# A nanobody at the surface of RlmH

## The starting design

Our target is RlmH from Acidobacteriaceae, a methyltransferase that modifies ribosomal RNA, and our binder is a nanobody of 124 residues. Every structure and every effect on binding here is a computed estimate, and none has been measured.

Target sequence: MNRQAGRTPAYAILLDSRGKEYSSEEFAGQIGRLRDEGTQRLVLAVGPADGWSPEARQRADLLLSLGRMTLPHQLARVVLAEQVYRAFTILAGHPYHSGH

Starting binder: QVQLQESGGGLVQAGGSLRLSCAASGRITDDDTMGWFRQAPGKEREFVATVNLQTGKIVYADFVKGRFTLSRDNAKNMVYLQMNSLKPEDTAVYYCGASQGIGGLYNANRYDYWGQGTQVTVSS

Predicted complex (target, then binder):
């Protein structure tokens, strides 16, 4: 099947408290699926202090939650970055995940 | 598992309109995707339009150019494809598909469930 002609859109993941929660293994599985289908760009964004607009949420490919607790934006970015790194270590079989 | 049933196909003259419907039964979750693909004889299934069930994001293939509009009725697990300004090139079997999990919006290989298809024929 042909992709949408003209450009490969970014896969946009927005951090949202109402978003989908995953275990680290489940998240790695989803990242692996995107990689395997040839996703060229993955954008992960931490939202403004007041949350995402309805329009921004509608443009997203996934609304992701890191849990029900509130995190400051800078810490949320660090946690998100760590979980992305962890996902790749799981996909690669690196023992980082097993070390906690 | 998911079962999909398309309806609304038929014969129409160029410039005309049809509305396709896809009824989904079974387990559909909020991280699933539903979409329309089409297949002309001797060709591979071609992406037409898709909707992300979590976010409501809709994506159309470039050839659609505003002629088709995808909509949904969440209460009934129904997805619709309004097809206007139809051209002979739109003649194909139209399939409704569902993909469990994220990704796969444009790639038919990522869709886990398919309906049997509905024929759309556009005469010149």
């Amino acid at each position: 099947m042909n992709r949408q002609a003209g450009r490969t859109p970014a896969y946009a993941i927005l951090l949202d408290s109402r978003g989908k929660e995953y275990s680290s293994e489940e998240f790695a599985g989803q990242i692996g699926r995107l990689r395997d289908e040839g996703t060229q760009r993955l954008v992960l964004a931490v939202g403004p202090a007041d949350g995402w607009s309805p329009e921004a949420r509608q443009r997203a490919d996934l609304l992701l939650s890191l849990g029900r607790m509130t995190l400051p934006h800078q810490l949320a970015r660090v946690v998100l970055a760590e979980q992305v790194y962890r996902a790749f270590t799981i996909l690669a079989g690196h023992p980082y995940h097993s070390g906690h | 598992q998911v079962q999909l049933q398309e309806s609304g196909g038929g014969l129409v003259q160029a410039g005309g309109s049809l509305r396709l419907s896809c009824a989904a039964s079974g387990r559909i979750t909020d991280d699933d995707t539903m979409g329309w693909f089409r297949q002309a004889p001797g060709k591979e299934r071609e992406f037409v339009a898709t909707v992300n069930l979590q976010t409501g994001k809709i994506v159309y293939a470039d050839f659609v150019k505003g002629r088709f509009t995808l909509s949904r009725d969440n209460a009934k697990n129904m997805v619709y494809l309004q097809m206007n300004s139809l051209k002979p090139e739109d003649t194909a079997v139209y399939y409704c598909g569902a993909s469990q999990g994220i990704g796969g919006l444009y790639n038919a290989n990522r869709y886990d469930y398919w309906g049997q298809g509905t024929q759309v024929t556009v005469s010149s």

Residues are numbered sequentially along each chain, not by an antibody scheme.

The binder's CDR2 loop follows the target from R59 to L63. Its N52, Q54 and T55 hydrogen-bond to the target backbone, while its K57 rests against R59 and forms a salt bridge with D61. In CDR3, I102 nestles among the target's Y11, Q30, L34 and L62, and the loop's backbone hydrogen-bonds to the helix bearing Q30, R33 and E37. In CDR1, D31 leans on target K20.

Each step makes substitutions in the parent, the best design so far, and is judged against it.

## Across the three binding loops

Problem: Does R110Y impair predicted binding to the target?

Solution: Yes, predicted binding is impaired. Binder R110, in CDR3, lies against target R33, one positive charge beside another. Tyrosine would remove that apparent repulsion, yet the variant cannot be placed reliably on the target, so no new contacts explain the loss. The parent stays.

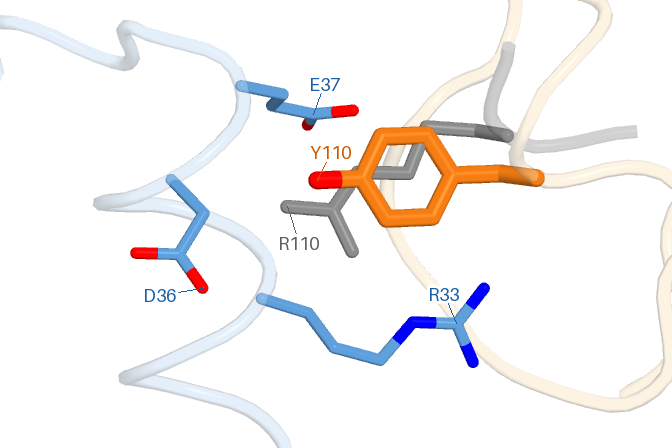
R110Y near target R33, D36 and E37, with the old side chain gray, the new one orange and target residues blue. In every panel, a dashed line is a polar contact in that particular model; the description keeps to bonds found in a majority of the models.

Problem: Suppose K57L+Y106H were introduced. What would happen to binding?

Solution: It is predicted to weaken, and we keep the parent. Leucine cannot reproduce the salt bridge from binder K57 to target D61, whereas binder Y106 only grazes target R3. The missing charge is the natural suspect, but both substitutions arrive together and the resulting pose is uncertain.

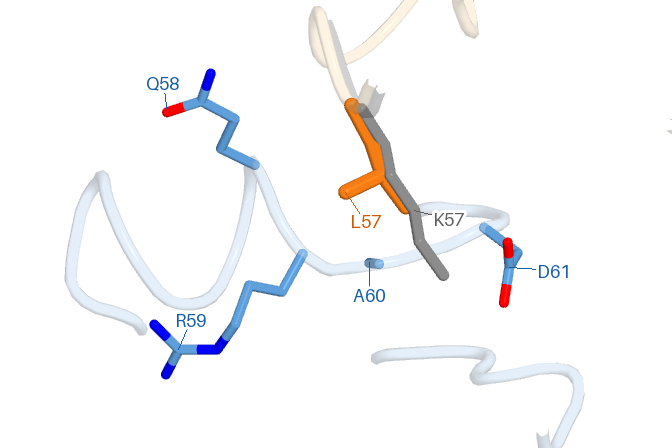
K57L laid onto the parent's pose, beside target Q58, R59, A60 and D61.

Problem: Characterise the predicted effect of Q100G.

Solution: Neutral: binding is about the same, so the parent stands. Binder Q100 hydrogen-bonds to target R33 through its backbone, and glycine keeps no lasting contact. Neither that bond nor the glutamine side chain seems essential.

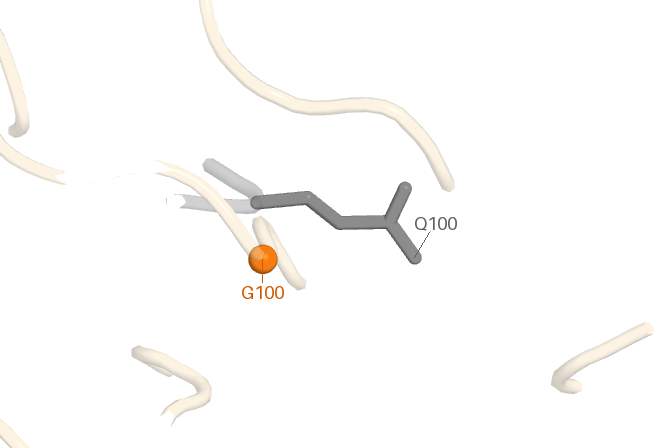
Q100G, with no target residue close enough to be drawn.

Problem: Is D31E+G56H likely to make the binder stickier?

Solution: No, it is predicted to be less sticky, and both are dropped. Glutamate lengthens the binder's acid beside target K20, while histidine adds a ring where binder G56 skims target Q58. Either could upset the fit, and no dependable pose emerges to separate them.

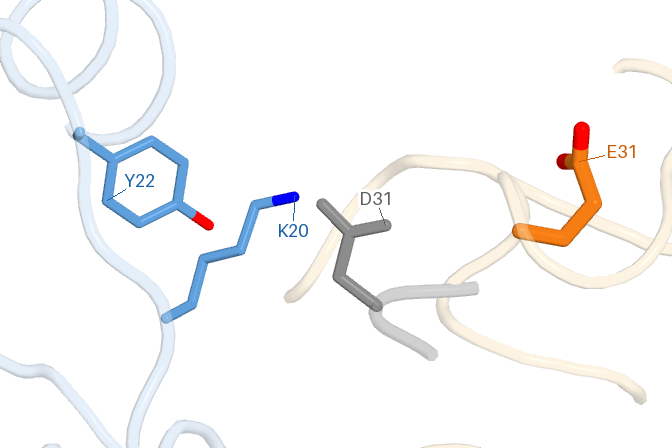
D31E laid onto the parent's pose, near target K20 and Y22.

Problem: With Q54F+G56H+Y106Q, is binding tightened or loosened?

Solution: Greatly loosened, by the look of the prediction, and the parent remains. Binder Q54 lies against target L63 and hydrogen-bonds to its backbone. Phenylalanine might suit a leucine neighbour, but its side chain cannot make that bond. With three substitutions and an unresolved pose, this is only one possible cause.

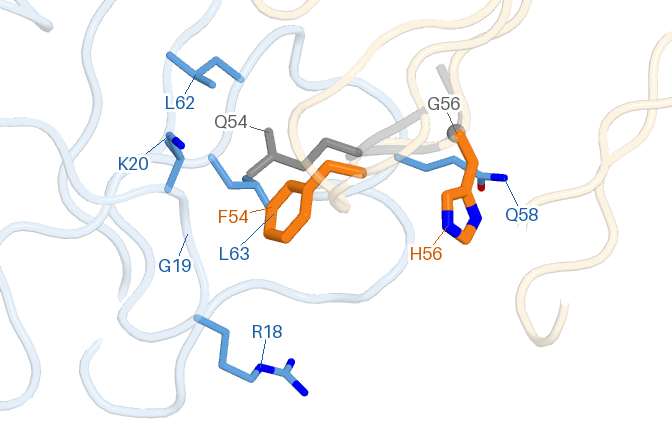
Q54F and G56H among target K20, Q58, L62 and L63.

## The target's helix and its neighbours

Problem: In what direction, if any, would S99R move predicted binding?

Solution: Upward, and the variant becomes the parent. Binder S99 has no regular partner, but arginine reaches the helix, lying along target R33 and forming a salt bridge with E37. Binder R110 meanwhile leaves R33. The reach and the new charge pair plausibly outweigh having a positive neighbour.

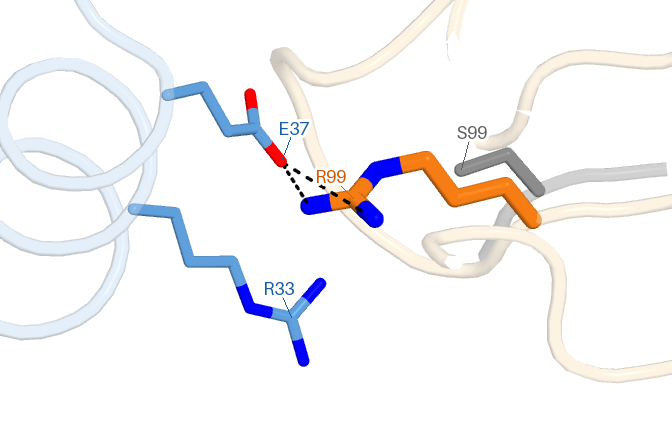
S99R with target R33 and E37.

Problem: Does K57T+Y106L impair predicted binding?

Solution: Yes, severely, so neither is kept. Threonine is too short and lacks the charge to replace binder K57 at target D61, while binder Y106 merely brushes target M1. The binder finds no convincing placement. Suspicion again falls on the salt bridge, though again position 106 changes too.

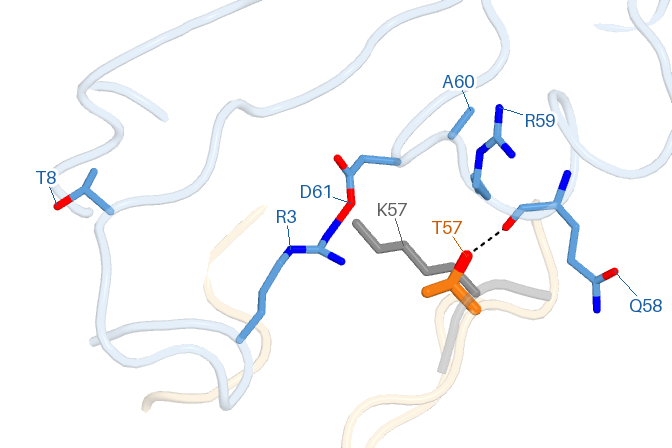
K57T near target Q58, R59, A60 and D61.

Problem: Suppose we introduce I102L+G104R. What happens to binding?

Solution: It is predicted to improve, and both pass into the parent. Binder L102 keeps isoleucine's place among target Y11, Q30, L34 and L62, and its backbone bonds to R33 as well as Q30. Binder R104 retains glycine's backbone bond to target E37, lies against Y11 and E37, and hydrogen-bonds to the P9 backbone.

Nearby, binder G103 and N107 gain hydrogen bonds to target Y11 and E37 respectively, although binder R99 loses its salt bridge. The broader CDR3 footprint may explain the gain, but the credit belongs to the pair.

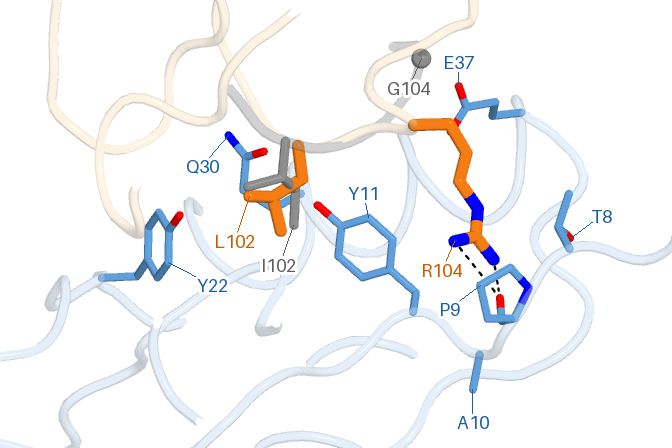
I102L and G104R among target P9, Y11, Q30 and E37.

Problem: Characterise the predicted effect of D30E+K57Y.

Solution: Very unfavourable: binding suffers badly, and the parent is retained. Binder D30 is only at the fringe of target K20, whereas tyrosine at binder position 57 gives up the charge that pairs with target D61. That loss seems the likelier cause, though there is no trustworthy pose to check.

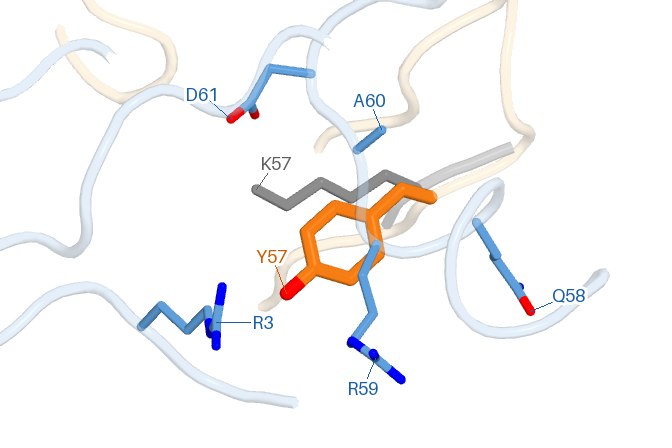
K57Y laid onto the parent's pose, by target Q58, R59, A60 and D61.

## Binder position 110 and the CDR3 glycines

Problem: Is Y106M+R110L likely to make the binder stickier?

Solution: No, far less sticky in the prediction, so both are discarded. Binder R110 now hydrogen-bonds to the backbone of target R33 and rests on E37. Leucine keeps only the E37 contact, and methionine loses the light touch of binder Y106 on target R3 and T8. Binder L102 and N107 also lose hydrogen bonds to the helix, which suggests a loosened CDR3.

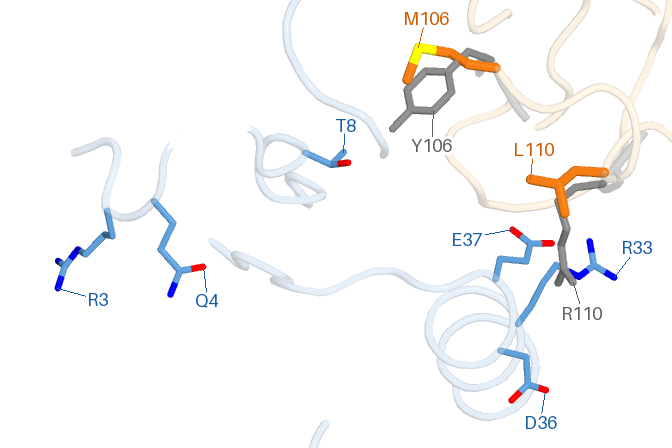
R110L and Y106M, with target R3, T8, R33 and E37.

Problem: With R110Y in the present parent, is binding tightened or loosened?

Solution: Loosened, according to the model, and the arginine stays. Tyrosine still meets target E37 but loses the bond to the R33 backbone. The hydrogen bonds from binder L102 and N107 to the helix go too, and the return of binder R99's salt bridge does not compensate. With a single substitution, we can trace this loss to position 110.

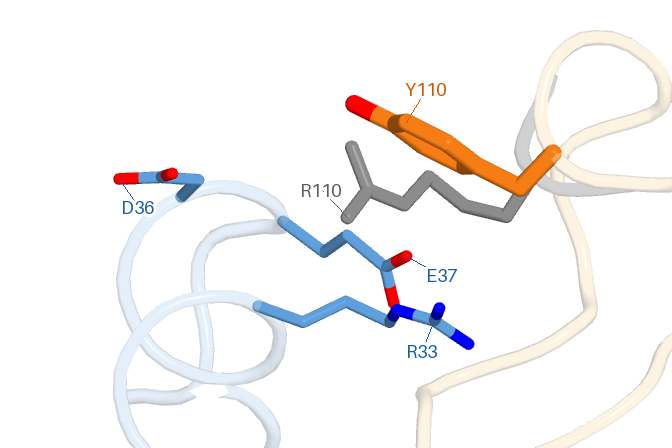
R110Y beside target R33, D36 and E37.

Problem: In what direction, if any, would G101A+G103N move predicted binding?

Solution: Sharply downward, and the parent stands. Binder A101 makes only glancing contacts, as glycine did, while N103 loses the backbone bond to target Y11. The pose shifts, parting binder L102 from target L34 and binder R104 from the P9 backbone. Perhaps the loop needs glycine's small size or flexibility at 103, but neither substitution is tested alone.

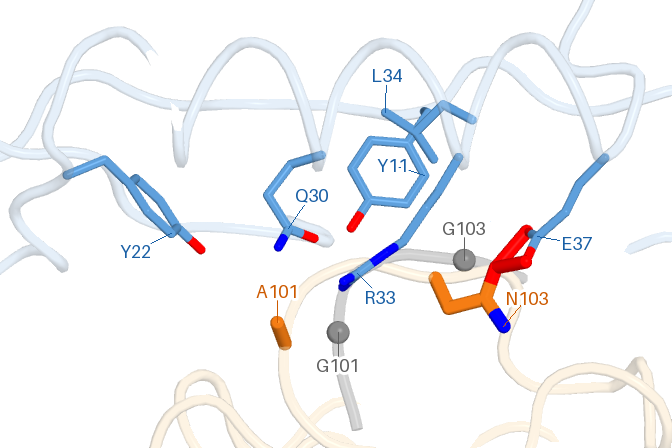
G103N and G101A near target Y11, Q30, R33, L34 and E37.

## Along CDR2, CDR1 and CDR3

Problem: Does T55H+K57Y+G101S impair predicted binding?

Solution: Yes, greatly, and none is carried forward. Binder T55 fits against target A60 and L63 and bonds to the A60 backbone, an arrangement a bulky histidine may not preserve. The charge facing target D61 also disappears, and serine replaces a glycine that skims the helix. The pose is too uncertain to apportion blame.

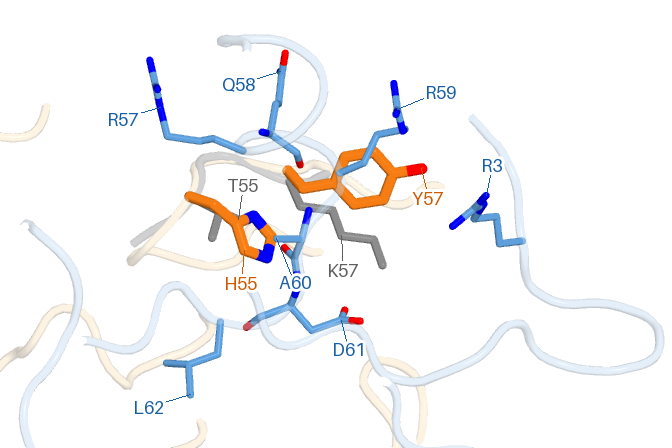
T55H and K57Y laid onto the parent's pose, along target R57 to L62.

Problem: Suppose M34I were introduced into the binder. What would happen?

Solution: Binding is expected to weaken, so methionine stays. Neither residue at this CDR1 position holds a contact with the target. Yet binder N107 leaves target E37, while binder R99 and R110 form salt bridges to it. An indirect effect on loop support is possible, but the contacts do not explain the result.

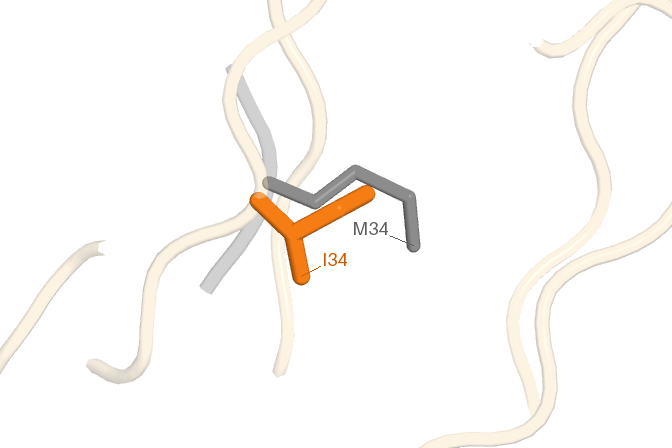
M34I, with no target residue near enough to be drawn.

Problem: Characterise the predicted effect of D32F+G101F+L105S.

Solution: Favourable: binding improves, and all three enter the parent. Where binder G101 hardly reached the helix, phenylalanine spreads over target Q30, R33, L34 and E37. Binder S105 just brushes E37, and F32, like the aspartate before it, has no stable target partner.

Binder L102 trades its hold on target Q30 and its packing against Y11 for a backbone bond to Y11. Binder R104 adds a bond to the target A10 backbone, and R99 regains its salt bridge. Burying the ring against the helix is an attractive explanation, though F101 is never isolated.

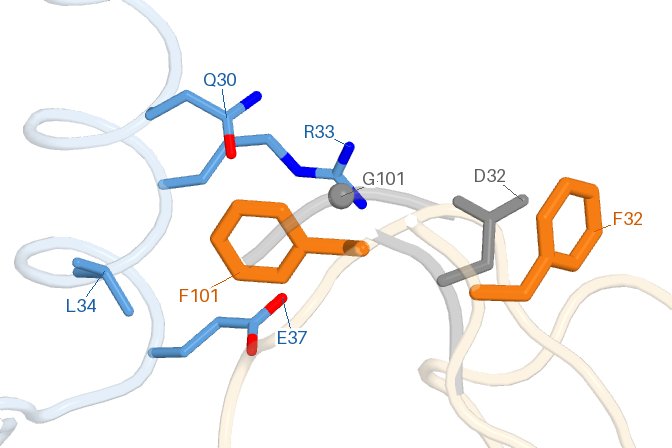
G101F and D32F, with target Q30, R33, L34 and E37.

## Binder positions 104 and 110

Problem: Is R104W likely to make the binder stickier?

Solution: No, predicted binding is about unchanged, and the parent stays. Binder R104 bonds to the backbone of target P9 and A10 and forms a salt bridge with D61. Tryptophan gives these up and lies against target M1 and R3 as the pose shifts. The new packing may offset the lost polar contacts.

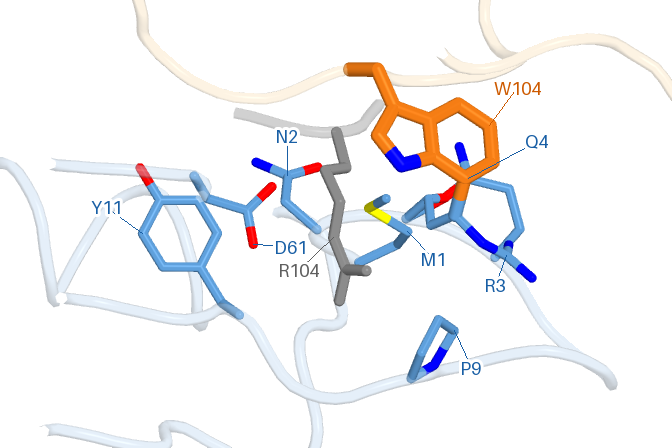
R104W with target M1, R3, P9, Y11 and D61.

Problem: With K57R+G103S+R110N, is binding tightened or loosened?

Solution: Loosened, the prediction suggests, so we keep the parent. Binder R57 preserves the salt bridge to target D61 and adds a bond to the R59 backbone. Binder S103 remains a marginal contact, and N110 still meets target E37. However, binder F101 loses E37 and R104 loses its bond to target P9, hinting that the trouble lies in CDR3.

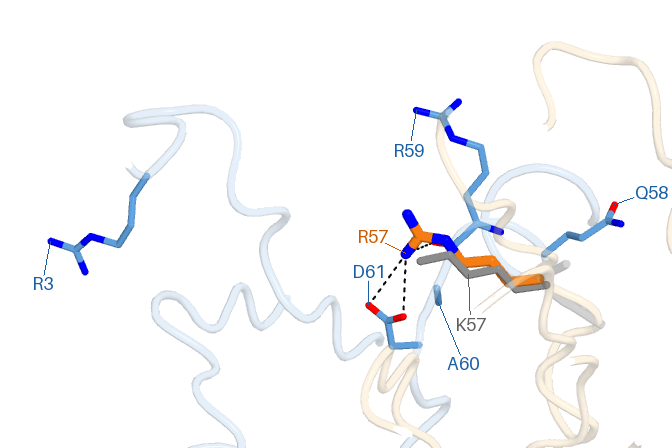
K57R beside target Q58, R59, A60 and D61.

Problem: In what direction, if any, would R110K move predicted binding?

Solution: It stays about where it is, and the parent is kept. Lysine lies against target E37 just as the binder's arginine does. A long, positive side chain seems sufficient beside this acid.

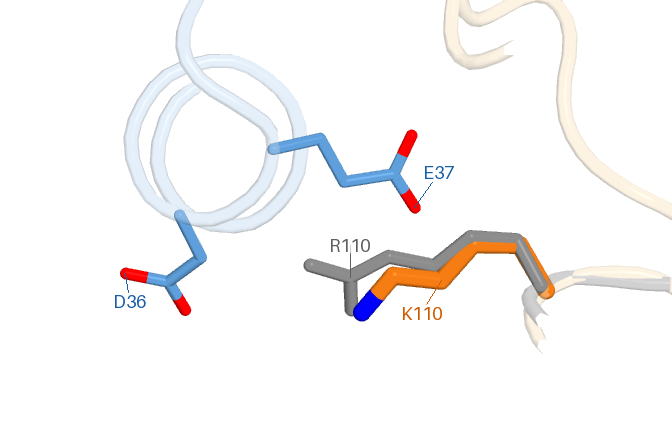
R110K next to target D36 and E37.

Problem: Does R104L+Y106L+R110T impair predicted binding?

Solution: Yes, predicted binding is impaired, and the parent holds. Leucine at binder position 104 loses arginine's contacts with target P9, A10 and D61 and, unlike tryptophan, finds no substitutes. Binder position 106 remains out of contact, and the short T110 scarcely reaches target E37. Either retreat could account for the decline.

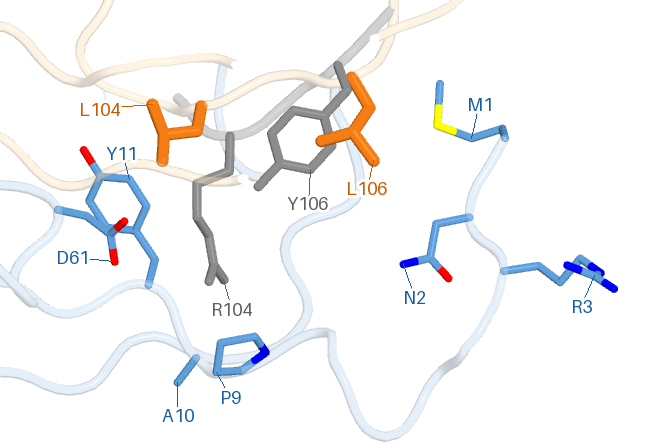
R104L and Y106L near target R3, P9, A10 and D61.

## What this target wants

The best design carries D32F+S99R+G101F+I102L+G104R+L105S. Its predicted binding is far better than that of the start, and its interface is modelled with confidence.

Final binder: QVQLQESGGGLVQAGGSLRLSCAASGRITDDFTMGWFRQAPGKEREFVATVNLQTGKIVYADFVKGRFTLSRDNAKNMVYLQMNSLKPEDTAVYYCGARQFLGRSYNANRYDYWGQGTQVTVSS

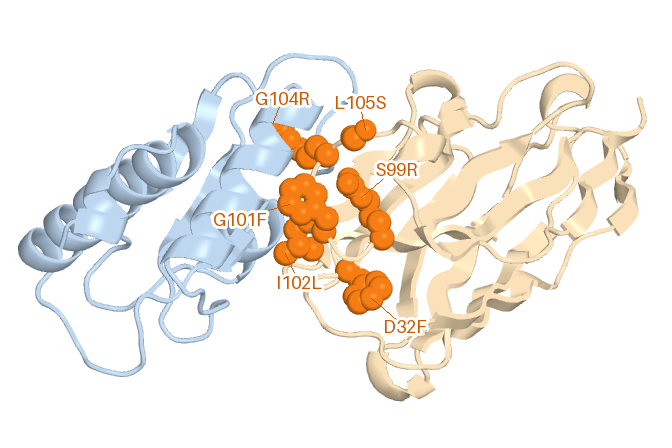
The final complex, with the target pale blue, the binder pale orange and side chains that differ from the start as orange spheres.

Along target R59 to L63, the predictions favour keeping the binder's polar N52, Q54 and T55 for backbone hydrogen bonds, and a positive residue at 57 for target D61. Every variant without that charge fares worse, although each carries other substitutions. Binder D31 supplies an acid for target K20.

At the helix, they favour arginine at binder position 99 and arginine or lysine at 110, both facing target E37, even with R33 nearby. The best combination also has an aromatic ring at 101 across the helix, and leucine at 102 with its backbone bonded to target Y11. Position 104 seems to suit a large side chain, either arginine reaching target P9, A10 and D61 or tryptophan lying against the N-terminus. The glutamine at binder position 100 appears dispensable.

The predictions argue against tyrosine at binder position 110 and isoleucine at 34. Less directly, since the evidence comes from combined substitutions, they discourage other uncharged residues at 110, bulky rings at 54 to 56, and replacing the glycine at 103.